Designing a minibinder for a winged helix domain

The target is a winged helix DNA-binding domain-containing protein from Actinomycetes, possibly just one domain of it. The site is a largely nonpolar helical surface with polar residues in neighboring loops.

Target sequence: MGHLRPGLDGGVGDRGAAVLRGRLDEAARMSHPRHDLDPIVHTPARFSILALLAAVDRAEFRLVRDTVELSDSALSQHLTTLEKADYVTVRKTQTGRRTTTWIALTRKGRTAFTRHVEILNQIANTDPPAQRAG

Starting binder, 70 residues: PSIRRVLRRMREAFTAWFRYEAATSDEDGDGLSASEERSYARRMLRRLRTYLAKYFGFDDDDDDFDALLA

Here is the predicted structure of the unmutated complex.
Amino acid sequence: MGHLRPGLDGGVGDRGAAVLRGRLDEAARMSHPRHDLDPIVHTPARFSILALLAAVDRAEFRLVRDTVELSDSALSQHLTTLEKADYVTVRKTQTGRRTTTWIALTRKGRTAFTRHVEILNQIANTDPPAQRAG
Amino acid sequence: PSIRRVLRRMREAFTAWFRYEAATSDEDGDGLSASEERSYARRMLRRLRTYLAKYFGFDDDDDDFDALLA
């Protein structure tokens, strides 16, 4: 039986905006921090990429790929998503016959990631072990 | 910026994610558990330590790193 094909035109455009607006309305009614999670950041692969970049500021494509255990094509797709959100920049340099691709975290990307971690901690405190709240 | 500080910042980010996963208890069926995500994060941090030590030289402290991840 066939494999599930990876999605194709998921519609980051109008459909994404409508879904986001609906979620904001729900958050206002429910007051639950889970509804504030940035869907661009809250994917295991992209969270890992951003965590790495927040720690080192910039890295070669190969370092990011091998550290996060992604294929070239998967990392490229995630970087395109992050670049469209202005969370990272992707810059190529040529040294001799070697091309090096550098990925760097933007200020907007650092702010988005830092806020995401804060929200994760807030959600964890709301359903606590309560030790952090003291 | 020391390798130790870099790795600590990453560990803190993943700790937030794991605490969120534990608090929501949101296993959607096939066992992508917090344990598997912690194993993935540990592997990633080890690879980063190795690359940072190789790329920047000798700012590698294996004993402290292993203790942090144990």

All structures and outcomes here come from computation, and none has been measured.

The binder's first helix lies along target Phe47, Ala51, Phe113 and Leu120, while its second meets target Leu52 and the stretch from Leu63 to Glu69. Each variant mutates the binder and is compared with the working design, the best one up to that point.

What does Tyr55→Arg do in helix 2, where the tyrosine only grazes target Glu60 and Trp102? It brings a predicted gain and becomes the working design. The arginine sits near target Arg58, a like charge that hardly explains the result. The benefit may be indirect: binder Tyr40 now touches and hydrogen-bonds to target Ser48, and binder Leu48 reaches target Val56.

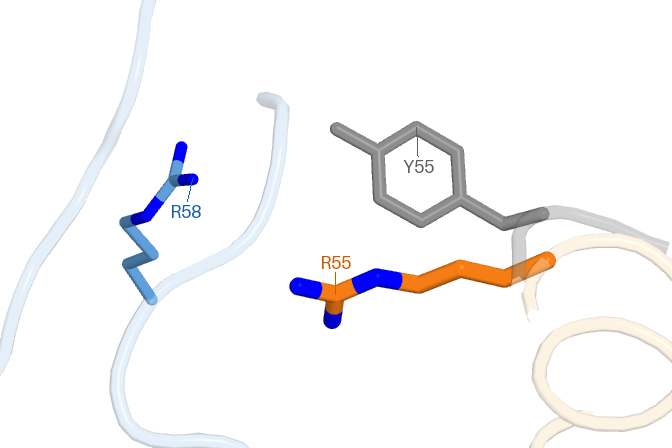
Tyr55→Arg near target Arg58, with the old side chain gray, the new one orange and target residues blue. The close-ups each come from a single predicted structure, whose polar contacts are dashed; some don't hold up in repeat predictions, and the text doesn't count them.

How does Trp17→Met fare in helix 1, where the ring rests against target Leu20, Leu24, His42, Phe47 and Leu120? Predicted affinity is about the same, and the working design stands. Methionine keeps His42, Phe47 and Leu120, suggesting that a flexible nonpolar chain covers the part of this patch that matters.

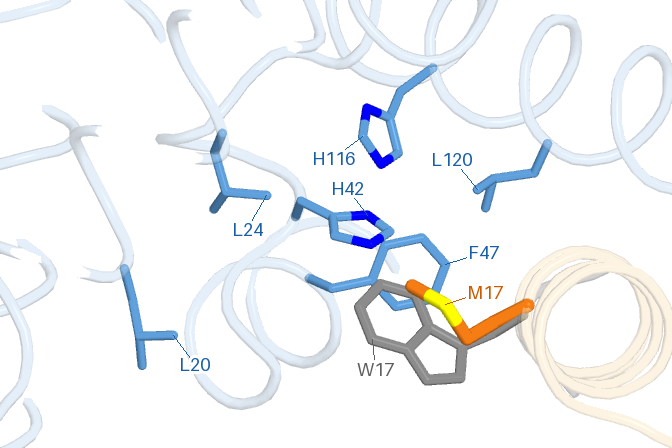
Trp17→Met among target Leu20, Leu24, His42, Phe47 and Leu120.

What about Glu37→Gln, at a helix 2 position touching target Leu20? The prediction is essentially unchanged, so glutamate stays. Glutamine makes no lasting target contact, which implies that neither the charge nor the Leu20 contact is essential.

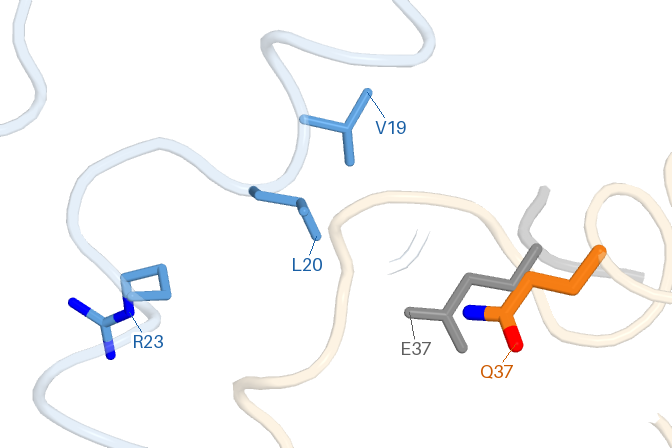
Glu37→Gln beside target Val19, Leu20 and Arg23.

What follows from Ala16→Leu, where helix 1 meets target Leu120? The result is a large predicted loss, and the variant is set aside. The binder cannot be placed reliably, so its contacts are unknown. Plausibly the helix lies too close to the target here to admit a larger side chain.

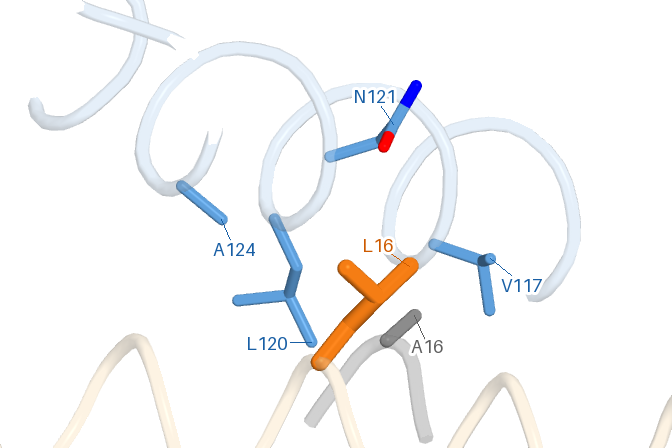
Ala16→Leu with target Val117, Leu120, Asn121 and Ala124.

How does the complex respond to Tyr20→Asp, at a helix 1 ring nestled among target Leu37, His42, Leu120 and Ile123? This variant is expected to be a far weaker binder, and tyrosine stays. Again no dependable binding arrangement emerges. Aspartate probably leaves this mostly nonpolar pocket unfilled while bringing a charge into it.

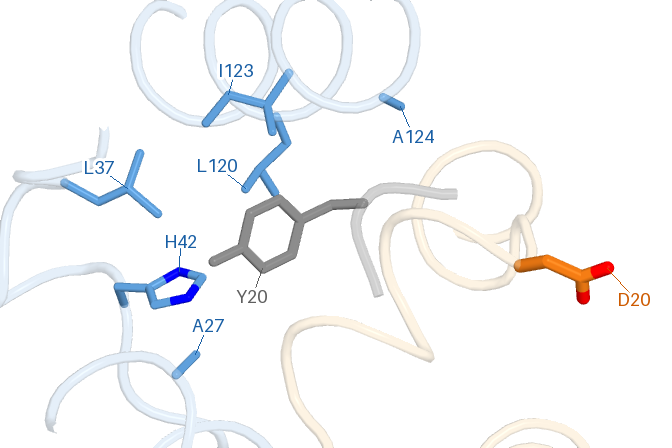
Tyr20→Asp laid onto the earlier pose, with target Leu37, His42, Leu120 and Ile123.

What comes of Ala13→Asn + Trp17→Met + Met44→Ala? In helix 1, Ala13 touches target Phe113 and Trp17 covers the Phe47 patch; in helix 2, Met44 spans target Ser48, Leu52, Thr67 and Val68. The combination is expected to reduce affinity sharply and is dropped. Asn13 meets target Phe113 and Val117, Met17 behaves as before, and Ala44 only brushes target Thr67. Since Trp17→Met alone changes little, suspicion falls on the polar group at 13 or the gap at 44, but their effects cannot be separated.

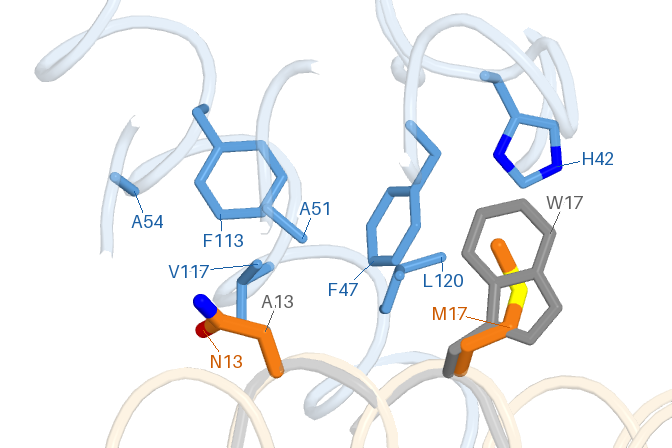
Trp17→Met and Ala13→Asn with target His42, Phe47, Phe113, Val117 and Leu120.

What is the effect of Arg9→Trp, where helix 1 holds a positive charge near target Arg110? It is predicted to destabilize the complex and is not kept. Tryptophan reaches target Phe113, but binder Met10 loses target Ala55 and binder Leu48 loses target Val56. The bulky ring may disturb nearby packing by more than it contributes.

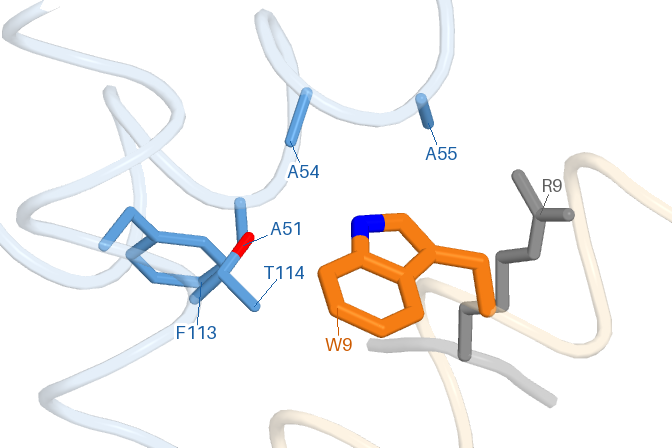
Arg9→Trp near target Ala51, Ala54, Ala55 and Phe113.

Where does Met10→Phe + Trp17→Met + Glu21→Leu lead, all in helix 1? Met10 lies against target Ala51, Leu52 and Ala55, Trp17 covers its usual patch, and Glu21 skims target Arg23. A large predicted loss leaves the working design in place. The binder shifts, Phe10 keeps Ala51 and Leu52 but not Ala55, Met17 holds its familiar partners, and Leu21 has no steady partner. A rigid ring may fit poorly at 10, though the mutation at 21 could also be responsible.

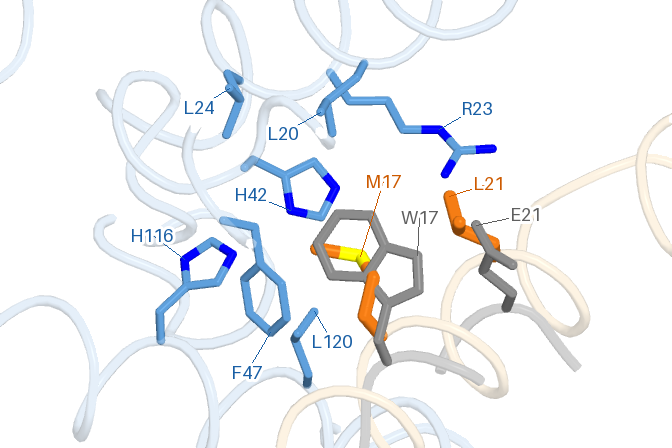
Trp17→Met and Glu21→Leu with target Arg23, His42, Phe47 and Leu120.

How does Met44→Ile compare, given methionine's reach across target Ser48, Leu52, Thr67 and Val68? Little change in affinity is predicted, and methionine is retained. Isoleucine holds only Thr67 and Val68, and binder Tyr40 loses its hydrogen bond to target Ser48. Nonpolar bulk against Thr67 and Val68 may be enough here.

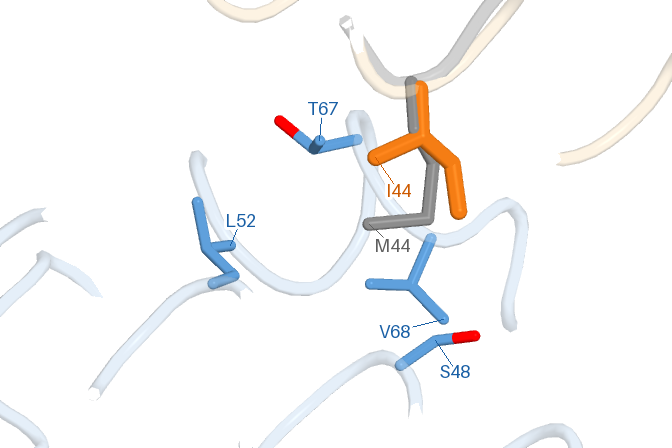
Met44→Ile with target Ser48, Leu52, Thr67 and Val68.

What happens with Leu48→Asn, where helix 2 presses against target Leu52 and Val56? The mutation is predicted to destabilize the complex severely and is discarded. The binder moves, asparagine lands on target Thr67, and binder Tyr40 parts from target Ser48. An amide is probably a poor substitute for leucine against these nonpolar side chains.

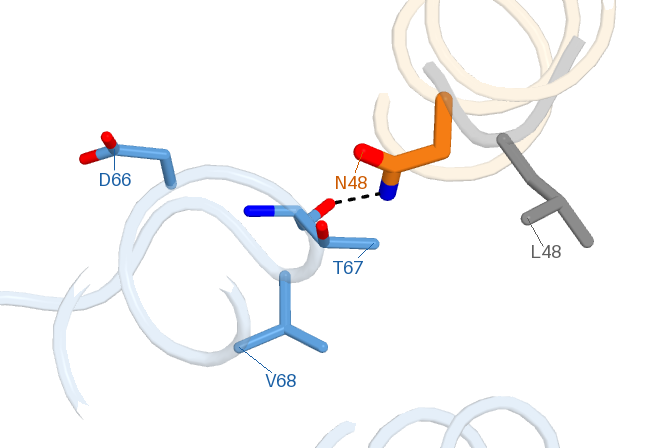
Leu48→Asn, with the old binder laid onto the new pose, near target Asp66, Thr67 and Val68.

What does Glu37→Val do at the position touching target Leu20? This variant is expected to be a weaker binder and is passed over. Valine has no steady partner, and the binder shifts. Although binder Arg55 gains a salt bridge to target Glu60, binder Tyr40 and Met44 lose their packing against target Val68. Valine's poor fit in helices may contribute.

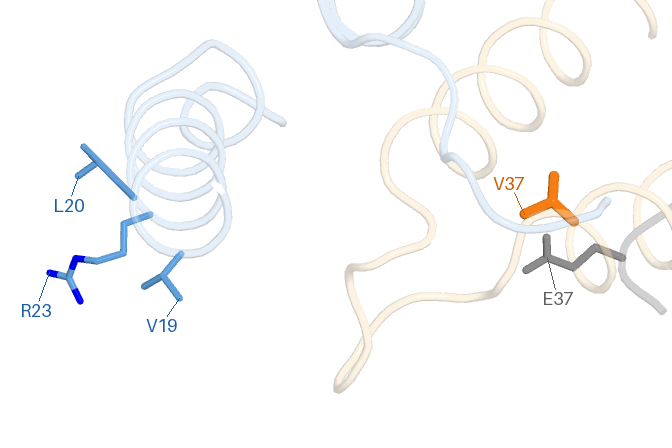
Glu37→Val beside target Val19, Leu20 and Arg23.

And Glu37→Ala, replacing the same Leu20-contacting glutamate? It gives a predicted loss, so glutamate remains. Alanine makes no stable contact, the binder shifts, and binder Ala23 leaves target Ala124. Alanine suits helices, so helix preference cannot be the whole story, and glutamine loses Leu20 without penalty. A long polar side chain seems preferred, for reasons the contacts do not reveal.

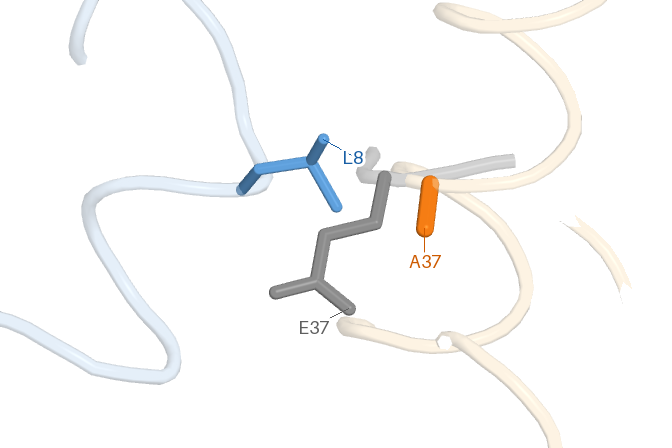
Glu37→Ala, with the old binder laid onto the new pose, near target Leu8.

What results from Met10→Trp + Glu36→Gly + Glu37→Asp? Met10 sits against target Ala51, Leu52 and Ala55, while in helix 2 Glu36 grazes target Val19 and Glu37 touches target Leu20. Together they are expected to reduce affinity greatly, and none is kept. The binder is displaced, though Trp10 retains methionine's partners; Gly36 and Asp37 make no lasting contact. Crowding at 10 and a loosened helix 2 are both plausible causes.

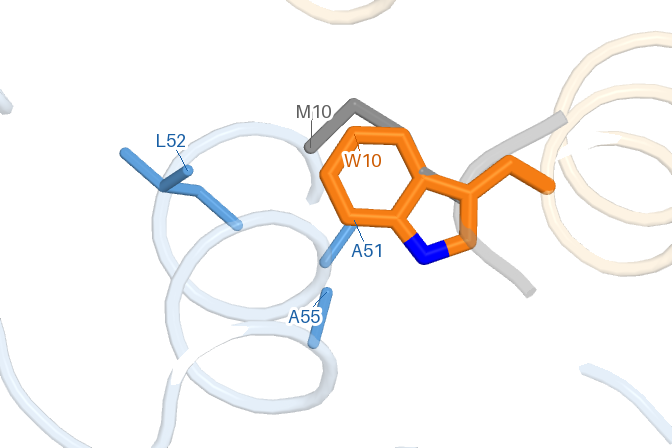
Met10→Trp against target Ala51, Leu52 and Ala55.

What is the outcome of Tyr40→Phe in helix 2? The tyrosine touches target Gly16, Leu20, Ser48, Val68 and Glu69, hydrogen-bonding to Ser48 and the Val68 backbone. The mutation is expected to enhance affinity and joins the working design. Phenylalanine keeps Ser48, Val68 and Glu69 without those bonds. The ring seems to be what counts, and the hydroxyl's bonds may not repay the cost of shedding water.

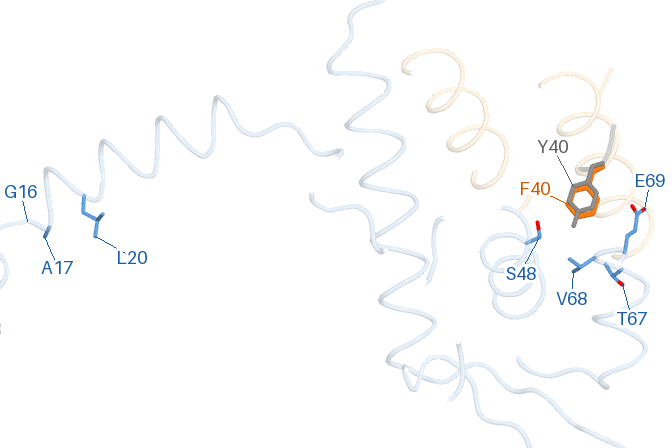
Tyr40→Phe with target Gly16, Leu20, Ser48, Val68 and Glu69.

How does Tyr51→Val turn out, where helix 2 leans on target Leu63? The predicted loss is large, and tyrosine stays. Valine still touches Leu63, but the binder shifts: its Phe40 loses target Ser48 and Glu69, and its Met44 loses target Leu52. The larger ring probably helps hold the whole helix in position.

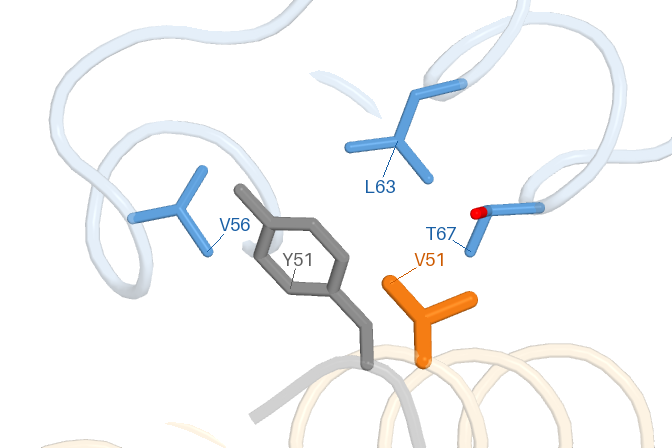
Tyr51→Val with target Val56, Leu63 and Thr67.

What does Arg4→Tyr + Trp17→Met + Phe65→Ile bring? Arg4 in helix 1 and Phe65 in helix 3 have no steady target contact, while Trp17 now touches target His42, Thr43, Pro44, Phe47 and Leu120. The variant is predicted to stabilize the complex and becomes the working design. Met17 keeps His42, Phe47 and Leu120, and Tyr4 and Ile65 make no lasting target contact. The contacts do not explain the gain, and no single mutation can take the credit.

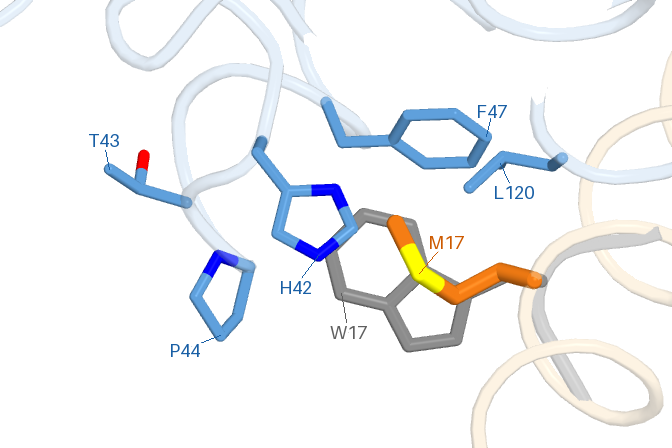
Trp17→Met with target His42, Thr43, Pro44, Phe47 and Leu120.

The best design overall carries Arg4→Tyr + Trp17→Met + Tyr40→Phe + Tyr55→Arg + Phe65→Ile. Its interface is modelled with confidence, and it is expected to be a far stronger binder than the starting design.

Final binder: PSIYRVLRRMREAFTAMFRYEAATSDEDGDGLSASEERSFARRMLRRLRTYLAKRFGFDDDDDDIDALLA

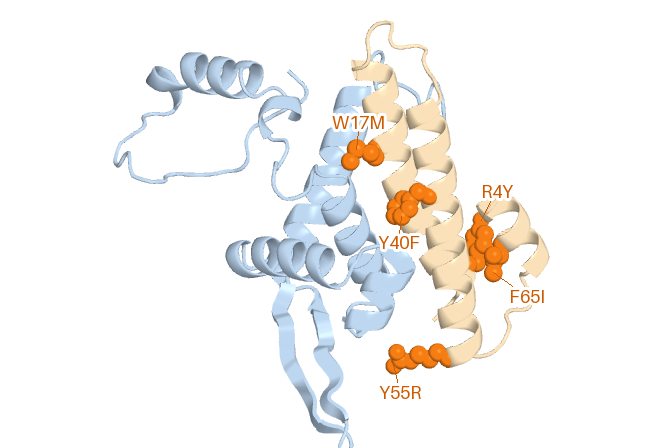
The final complex, with the target pale blue, the binder pale orange and the mutated side chains as orange spheres.

For this target, the predictions favor a closely fitted nonpolar face built from two helices. On binder helix 1, they favor an aromatic ring at 20 for the pocket of target Leu37, His42, Leu120 and Ile123, methionine or tryptophan at 17 over target Phe47, and a small residue at 16. Met10 and Ala13 are sensible to keep, although their replacements appear only in combinations.

On binder helix 2, they favor phenylalanine at 40 and methionine or isoleucine at 44 against target Val68, leucine at 48 against target Leu52, and tyrosine at 51 against target Leu63. Position 37 does best with glutamate or glutamine, and 55 with arginine rather than tyrosine. At the edges of the final model, binder Arg43 and Arg47 form salt bridges with target Glu69 and binder Arg19 hydrogen-bonds to target Asn125, though no variant tests these.

The predictions argue against added bulk at binder positions 9 and 16, short polar side chains at 20 and 48, and smaller residues at 37 and 51. A new contact is no advantage in these models if it comes with the rest of the interface slipping out of place.